Engineer: The target is a glucuronosyltransferase from Meloidogyne enterolobii, possibly just one domain of it.

Target sequence: MIEHFSVDPNTKFFISHCGQNSLTEAIYAGVPLICIPNMVDQFLNASLVEHLGIGIYVSLVWRDNENKAHRNPNFEVEFINAVAEMFKEGNRYQQAITELRDKILSNYNNGFTAKNVFLQTIKSVVGV

Starting nanobody, numbered sequentially along the chain: QVQLQESGGGLVQPGGSLRLSCTASESISSLHSMGWYRQISGKERELVARIRSGNGIIDYSDSVKGRFTITRDNTKNTVYLQMNSLKRGDTAVYYCNAQVIRGGIPTAIWGQGTQVTVSS

Structure prediction before any mutation:
């Protein structure tokens, strides 16, 4: 589920927990993400989003060396800086997500895509 | 486990400069971030500066912007904090920090700390 701020068609980025559906929707929309995950798969997706260069991971939590979770005391600073980064001229997030979308769409034309295989699997499970 | 070794602390007069170094025991390109926190006596540990490995985003606290500069050298697995125009309020233990991603979650790793004292 994508969690949107009320932004017009010139949307620069989405802010999301970055669940699988929200990630898929953002990629097809060609809109970069700020990911603020809350659940296990969302944490993995947020790490992937930042690794792919299509968004920025801003974590509410850290773990210490004993694997105990703590509130990230720097969340607000990190969030503000992530927003500022998305508005910088020449940032690479928009280009990166557009390139990813184009590659995925090209793979549809060739009959192969990781997203397509994933989506087909979900459709078959729910009987569509 | 990644180990972090800080160096470069010491005593300096107000207006002076110091450079802190932090060397990781493993490649810093595999870490999520590296940087510096400080603990001013009687206060909680606070962010000073951090650089993310993948995208290079640098976070500075407002109290050090324009005076401190964080840089990295991937070939030496080292991050540097250049501290200029030091003030008495910068007196603190400075801790190197790294974050590694474990199960998608940033996990903090700390150095032992190095004392910086700014006094006349």
């Amino acid at each position: 589920m994508i969690e949107h701020f009320s932004v017009d068609p010139n949307t620069k980025f989405f802010i999301s927990h970055c669940g699988q559906n929200s990630l898929t929707e953002a990629i097809y929309a060609g809109v970069p993400l700020i990911c603020i995950p809350n659940m296990v798969d969302q944490f993995l997706n947020a790490s992937l989003v930042e690794h792919l260069g299509i968004g920025i991971y801003v974590s509410l939590v850290w773990r210490d060396n004993e694997n105990k979770a703590h509130r990230n005391p720097n969340f607000e600073v990190e969030f503000i800086n992530a927003v500022a980064e998305m508005f910088k001229e020449g940032n690479r997030y928009q280009q990166a997500i557009t390139e990813l979308r184009d590659k995925i769409l090209s793979n549809y034309n060739n009959g192969f895509t990781a997203k397509n295989v994933f989506l087909q699997t979900i459709k078959s499970v729910v009987g569509v | 486990q990644v180990q972090l070794q800080e160096s470069g602390g010491g005593l300096v007069q107000p207006g002076g400069s110091l450079r802190l170094s932090c060397t990781a025991s493993e490649s810093i390109s595999s870490l999520h971030s590296m940087g510096w926190y400080r603990q001013i006596s009687g206060k909680e540990r606070e962010l000073v500066a951090r650089i993310r490995s993948g995208n290079g985003i640098i976070d500075y606290s407002d109290s050090v912007k324009g005076r401190f500069t964080i840089t990295r050298d991937n070939t030496k697995n080292t991050v540097y904090l250049q501290m200029n125009s030091l003030k008495r309020g910068d007196t603190a233990v400075y801790y190197c920090n790294a974050q590694v991603i474990r199960g998608g979650i940033p996990t903090a790793i700390w150095g032992q700390g190095t004392q910086v004292t700014v006094s006349s």

Analyst: All structures and binding effects here are predictions, and none is a measurement.

Engineer: What does Arg52Lys+Ile57Leu do in the binder's CDR2? Arg52 forms a salt bridge with target Glu50 and hydrogen-bonds to the target's Tyr57 backbone, while Ile57 lies against target Ile56 and Glu85.

Analyst: It is predicted to weaken binding. Both new side chains keep those contacts, but others shift: binder Tyr37 and Asp59 lose their hydrogen bonds to target Asn74 and Asn81, and new backbone bonds appear. Neither mutation can be singled out.

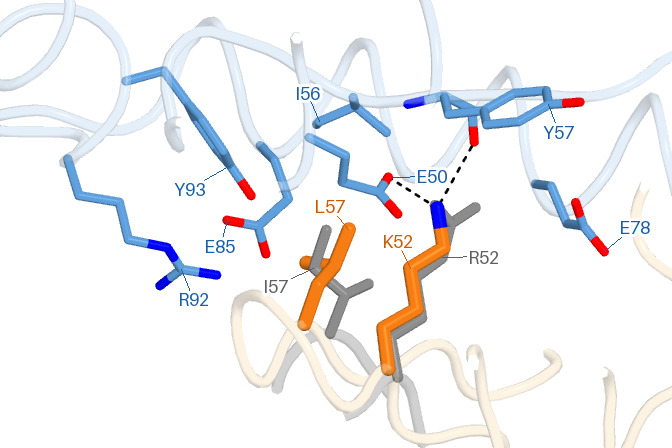
Arg52Lys+Ile57Leu near target Glu50, Ile56 and Tyr57, with old side chains gray, new ones orange and target residues blue. Only one of the repeated predictions is pictured each time, with dashes for its possible hydrogen bonds; the description keeps to bonds found in a majority of the models.

Engineer: And Gly104Ile+Ile105Leu in CDR3? The Gly104 backbone hydrogen-bonds to target Tyr57, and Ile105 rests on target Phe43 and Arg63.

Analyst: Computed binding goes down sharply, and no reliable bound arrangement emerges. The loop may need glycine's flexibility or small size, though the leucine could also contribute.

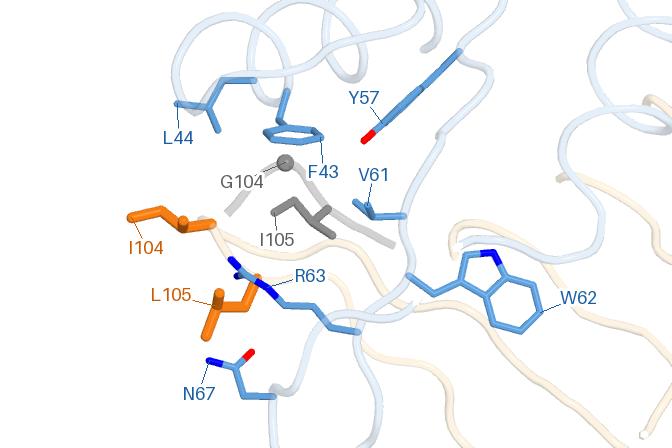
Gly104Ile+Ile105Leu overlaid on the earlier pose, near target Phe43, Tyr57 and Arg63.

Engineer: What about Asp59Ser+Gly104Tyr? It replaces the same glycine, along with the CDR2 aspartate that hydrogen-bonds to target Asn81.

Analyst: That is computed to be very unfavorable, with the binder's placement uncertain. Both mutants with bulk at binder position 104 fare badly, which suggests limited room, but each carries another mutation.

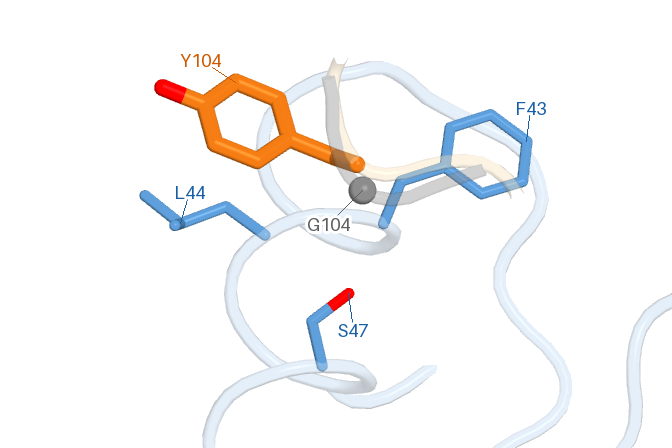
Gly104Tyr with target Phe43, Leu44 and Ser47.

Engineer: Next is His32Asn+Arg50Glu. His32 in CDR1 only grazes target Glu50, and Arg50 in CDR2 makes a salt bridge with target Glu78.

Analyst: The pair is predicted to weaken binding greatly and gives no dependable pose. A carboxylate facing target Glu78 would plausibly be repelled, although losing the histidine may matter too.

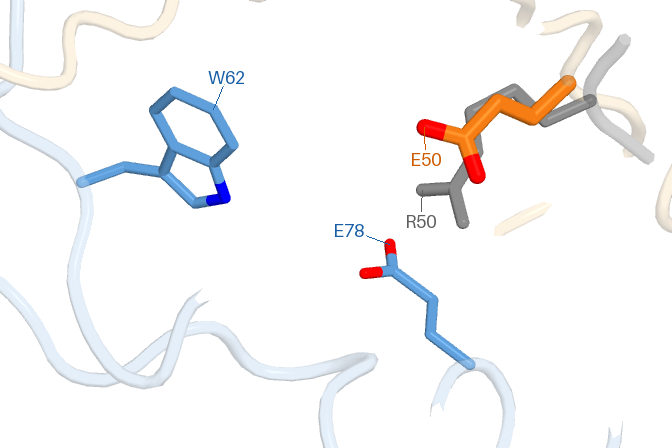
Arg50Glu with target Trp62 and Glu78.

Engineer: How does Gly54Arg+Asn55Leu fare in CDR2? Gly54 has no consistent partner, and Asn55 just brushes target Glu50 and Tyr93.

Analyst: Computed binding goes up, making this the running best. Arg54 reaches target His51, and Leu55 settles against target Glu50, Ile56 and Tyr93. The pair probably buries surface that was little used, and the credit is shared.

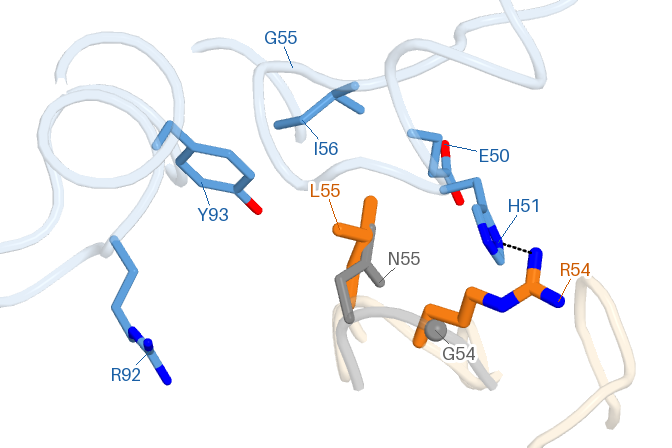
Gly54Arg+Asn55Leu near target Glu50, His51, Ile56 and Tyr93.

Engineer: On that design, what does Arg52Lys do alone? The arginine still bridges to target Glu50 and bonds to the target's Tyr57 backbone.

Analyst: It is computed to be strongly unfavorable. Lysine keeps the backbone bond but loses the salt bridge. Arginine's broad guanidinium group can engage several partners at once, which the shorter lysine likely cannot match.

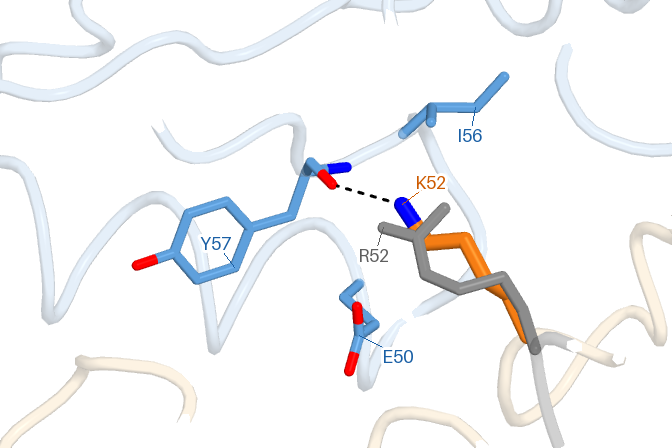
Arg52Lys with target Glu50, Ile56 and Tyr57.

Engineer: And Thr107Ile, where the CDR3 threonine leans on target Arg63?

Analyst: Computed binding falls a long way. Isoleucine still meets that arginine, so the contacts don't explain it. A small polar side chain may suit this charged neighborhood better.

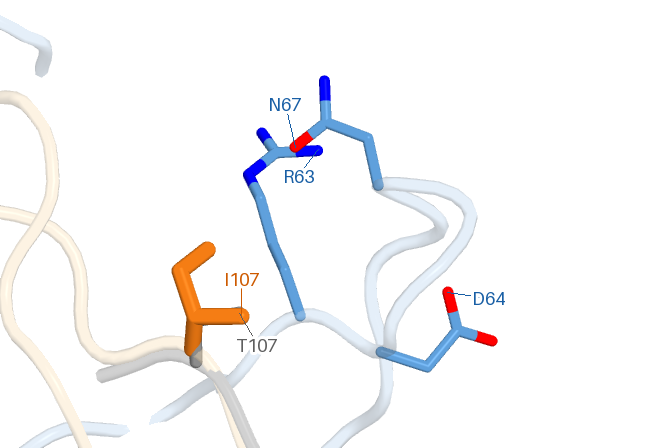
Thr107Ile with target Arg63, Asp64 and Asn67.

Engineer: What about Ser53Gly? This CDR2 serine makes no lasting contact with the target.

Analyst: It is predicted to strengthen binding and joins the running best. The glycine only skims target Glu50, but its neighbors rearrange. Binder His32 now hydrogen-bonds to that glutamate and lies against it and target Tyr57. Binder Arg52 leaves both residues for target Glu78, and binder Leu55 moves off target Glu50. Added backbone freedom probably lets the loop reseat.

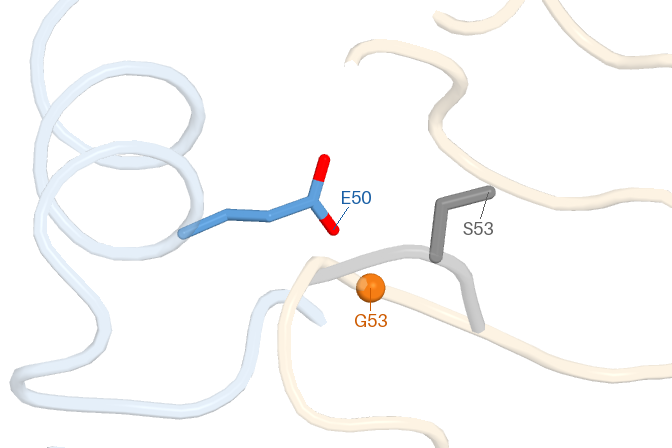
Ser53Gly beside target Glu50, with the old binder overlaid on the new pose.

Engineer: Then Asp59Met+Arg102Trp? Asp59 bonds to target Asn81 but sits near the like-charged target Glu78, and Arg102 in CDR3 hardly reaches target Arg63.

Analyst: Binding is predicted to weaken severely, with no trustworthy pose. Any relief of repulsion may be outweighed by losing the hydrogen bond or adding a bulky tryptophan.

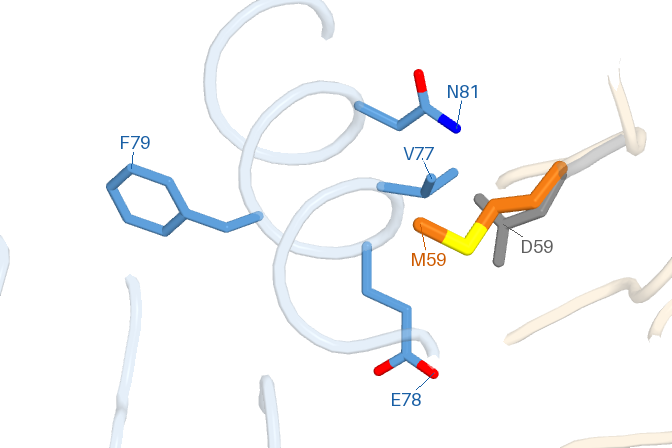
Asp59Met overlaid on the earlier pose, near target Glu78 and Asn81.

Engineer: How about Arg52Tyr+Leu55Asn? Arg52 lies along target Glu78 and bonds to its backbone, while Leu55 rests against target Arg92 and Tyr93.

Analyst: This mutant is computed to be highly unfavorable. Tyrosine still contacts and hydrogen-bonds to target Glu78, but asparagine keeps only target Tyr93. Binder Arg50 also loses its packing against target Glu78, and binder Arg54 its bond to the target's Leu52 backbone. Lost positive charge and reduced hydrophobic cover could both contribute.

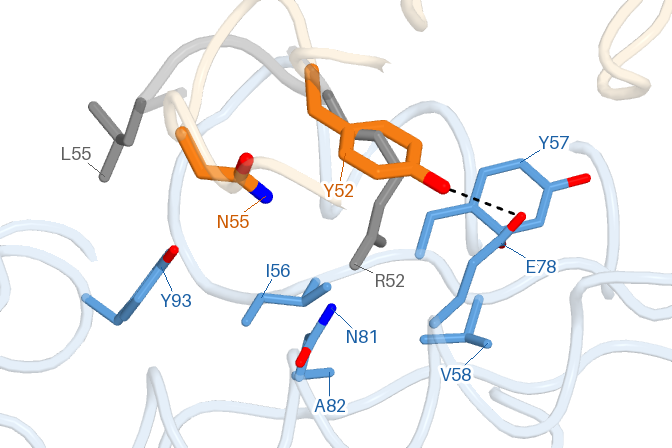
Arg52Tyr+Leu55Asn near target Glu78, Asn81 and Tyr93.

Engineer: With the arginine now against target Glu78, what does Arg52Lys do?

Analyst: Computed binding goes down. This is despite lysine forming a salt bridge with target Glu78 and a bond to the target's Tyr57 backbone. Charge alone seems insufficient, and arginine's shape and packing probably matter.

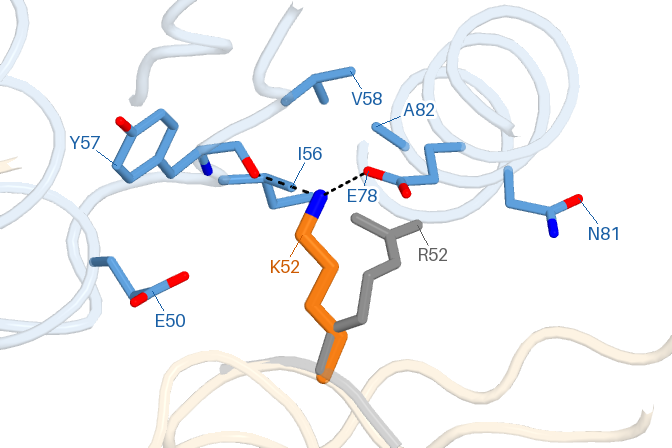
Arg52Lys with target Glu50, Tyr57 and Glu78.

Engineer: Next is Leu31Asp+Ile101Val. Leu31 in CDR1 is at the fringe of target Glu50, and Ile101 in CDR3 sits against target Ser47 and Tyr57.

Analyst: It is predicted to weaken binding substantially. Aspartate finds no stable partner, valine only grazes target Ser47, and binder His32 loses its bond to target Glu50. The added negative charge may disturb that pairing, though the mutations aren't separated.

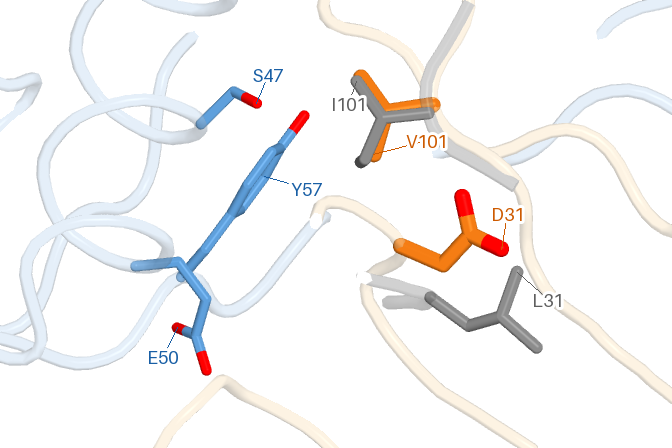
Leu31Asp+Ile101Val with target Ser47, Glu50 and Tyr57.

Engineer: And Arg50Asn+Leu55Phe? Arg50 has its salt bridge to target Glu78, and Leu55 contacts target Arg92 and Tyr93.

Analyst: That is computed to be favorable, and both mutations enter the running best. Asn50 scarcely reaches target Glu78, so the bridge is dispensable here. Phe55 keeps the leucine's partners and adds target Gly53, which binder Arg54 also meets while giving up its bond to the target's Leu52 backbone. The broader ring plausibly covers this patch better, but either mutation could be responsible.

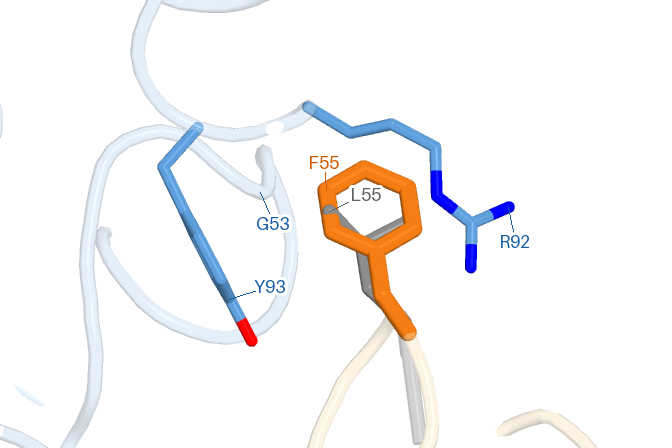
Leu55Phe with target Gly53, Arg92 and Tyr93.

Engineer: What does Ile101Asp do? The isoleucine now rests on target Tyr57.

Analyst: Computed binding holds about level, so the running best stays. Aspartate hydrogen-bonds to target Ser47 but comes close to the like-charged target Glu50, and gain and cost may cancel.

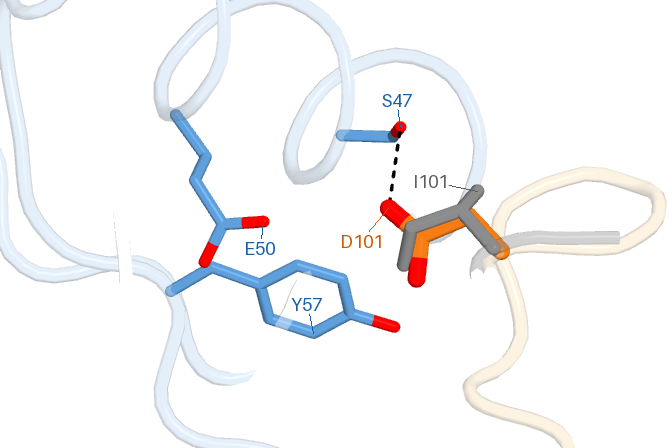
Ile101Asp with target Ser47, Glu50 and Tyr57.

Engineer: And Ile101Ala+Ile105Val? That trims the same isoleucine and the one against target Phe43 and Arg63.

Analyst: The pair is computed to be roughly neutral and isn't kept. The binder's Ala101 and Gly103 backbones bond to target Ser47, while Val105 retains its partners and adds target Val61 and Trp62. A closer-lying loop may offset the lost bulk. This tolerance at binder position 101 also casts suspicion on Leu31Asp in the earlier pair.

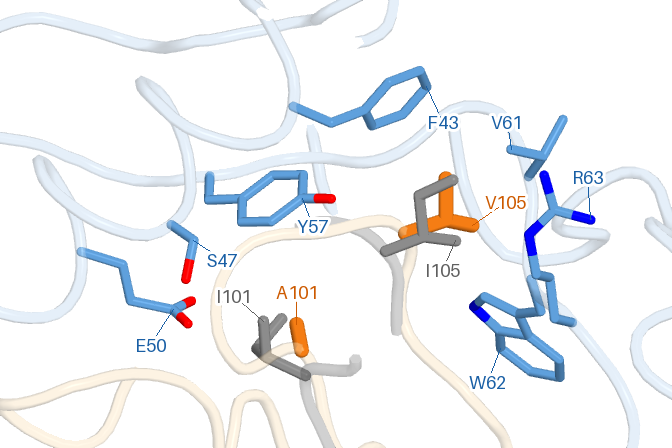
Ile101Ala+Ile105Val near target Phe43, Ser47, Trp62 and Arg63.

Engineer: What about Ile58Lys, at a CDR2 residue that only brushes target Asn81?

Analyst: Predicted binding is essentially unchanged, and the isoleucine stays. Lysine makes the same marginal contact, so the side chain probably faces mostly away from the target.

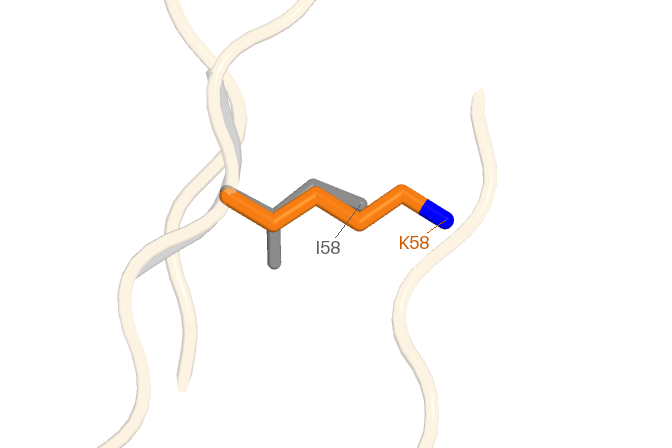
Ile58Lys, with no target residue close enough to be drawn.

Engineer: And Ala108Asn in CDR3? The alanine lies against target Trp62 and pairs backbone to backbone with target Arg63.

Analyst: It makes no clear difference to computed binding and isn't carried forward. Asparagine preserves both interactions, while the binder's Arg102 backbone gains a bond to target Arg63 and binder Ile105 meets target Trp62. This position likely works mainly through its backbone.

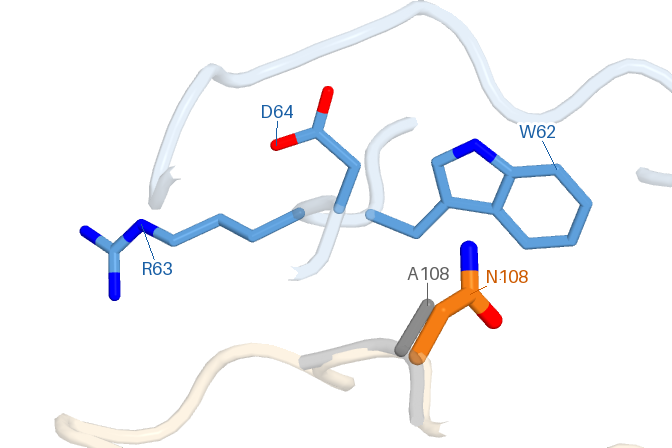
Ala108Asn with target Trp62, Arg63 and Asp64.

Engineer: How does Phe55Asn+Thr107Ile fare? Phe55 covers target Gly53, Arg92 and Tyr93, and Thr107 leans on target Arg63.

Analyst: It is predicted to weaken binding. Isoleucine keeps its contact, but asparagine retains only target Tyr93, and binder Arg54 leaves target Gly53. That fits a preference for a large hydrophobic residue at binder position 55, although Thr107Ile was unfavorable alone and could account for the drop.

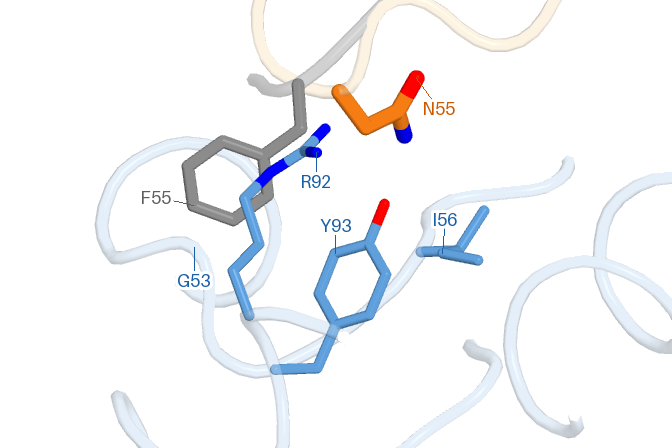
Phe55Asn with target Gly53, Ile56, Arg92 and Tyr93.

Engineer: Which design is best overall?

Analyst: The one carrying Arg50Asn+Ser53Gly+Gly54Arg+Asn55Phe, all in CDR2. Its predicted binding is far stronger than the starting nanobody's, and its interface is modelled with confidence.

Final sequence: QVQLQESGGGLVQPGGSLRLSCTASESISSLHSMGWYRQISGKERELVANIRGRFGIIDYSDSVKGRFTITRDNTKNTVYLQMNSLKRGDTAVYYCNAQVIRGGIPTAIWGQGTQVTVSS

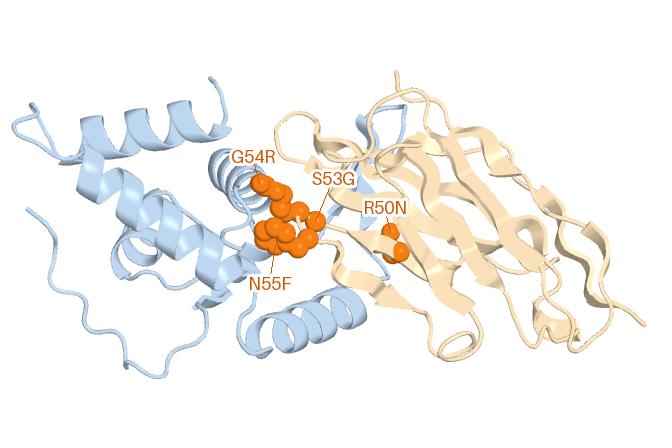
The final complex, with the target pale blue, the binder pale orange and side chains that differ from the start as orange spheres.

Engineer: So what does this target want from a binder?

Analyst: In CDR2, the predictions favor a flexible glycine at 53, arginine at 52 against target Glu78, and Arg54 together with a large hydrophobic residue at 55, spanning target His51, Gly53, Arg92 and Tyr93. Binder His32 bonds to target Glu50, binder Asp59 to target Asn81, and binder Ile57 covers target Ile56. The framework's Tyr37 and Leu47 meet target Asn74.

In CDR3, they favor keeping Gly104 and Thr107, a branched hydrophobic residue at 105 against target Phe43, and the backbone pairing of Pro106 and Ala108 with target Arg63. Binder positions 58, 101 and 108 tolerate some side-chain change.

They argue against lysine at binder position 52 and isoleucine at 107. On the less certain evidence of paired mutations, they also disfavor bulk at 104, replacing Asp59, and acidic residues at 31 or 50, near the target's glutamates.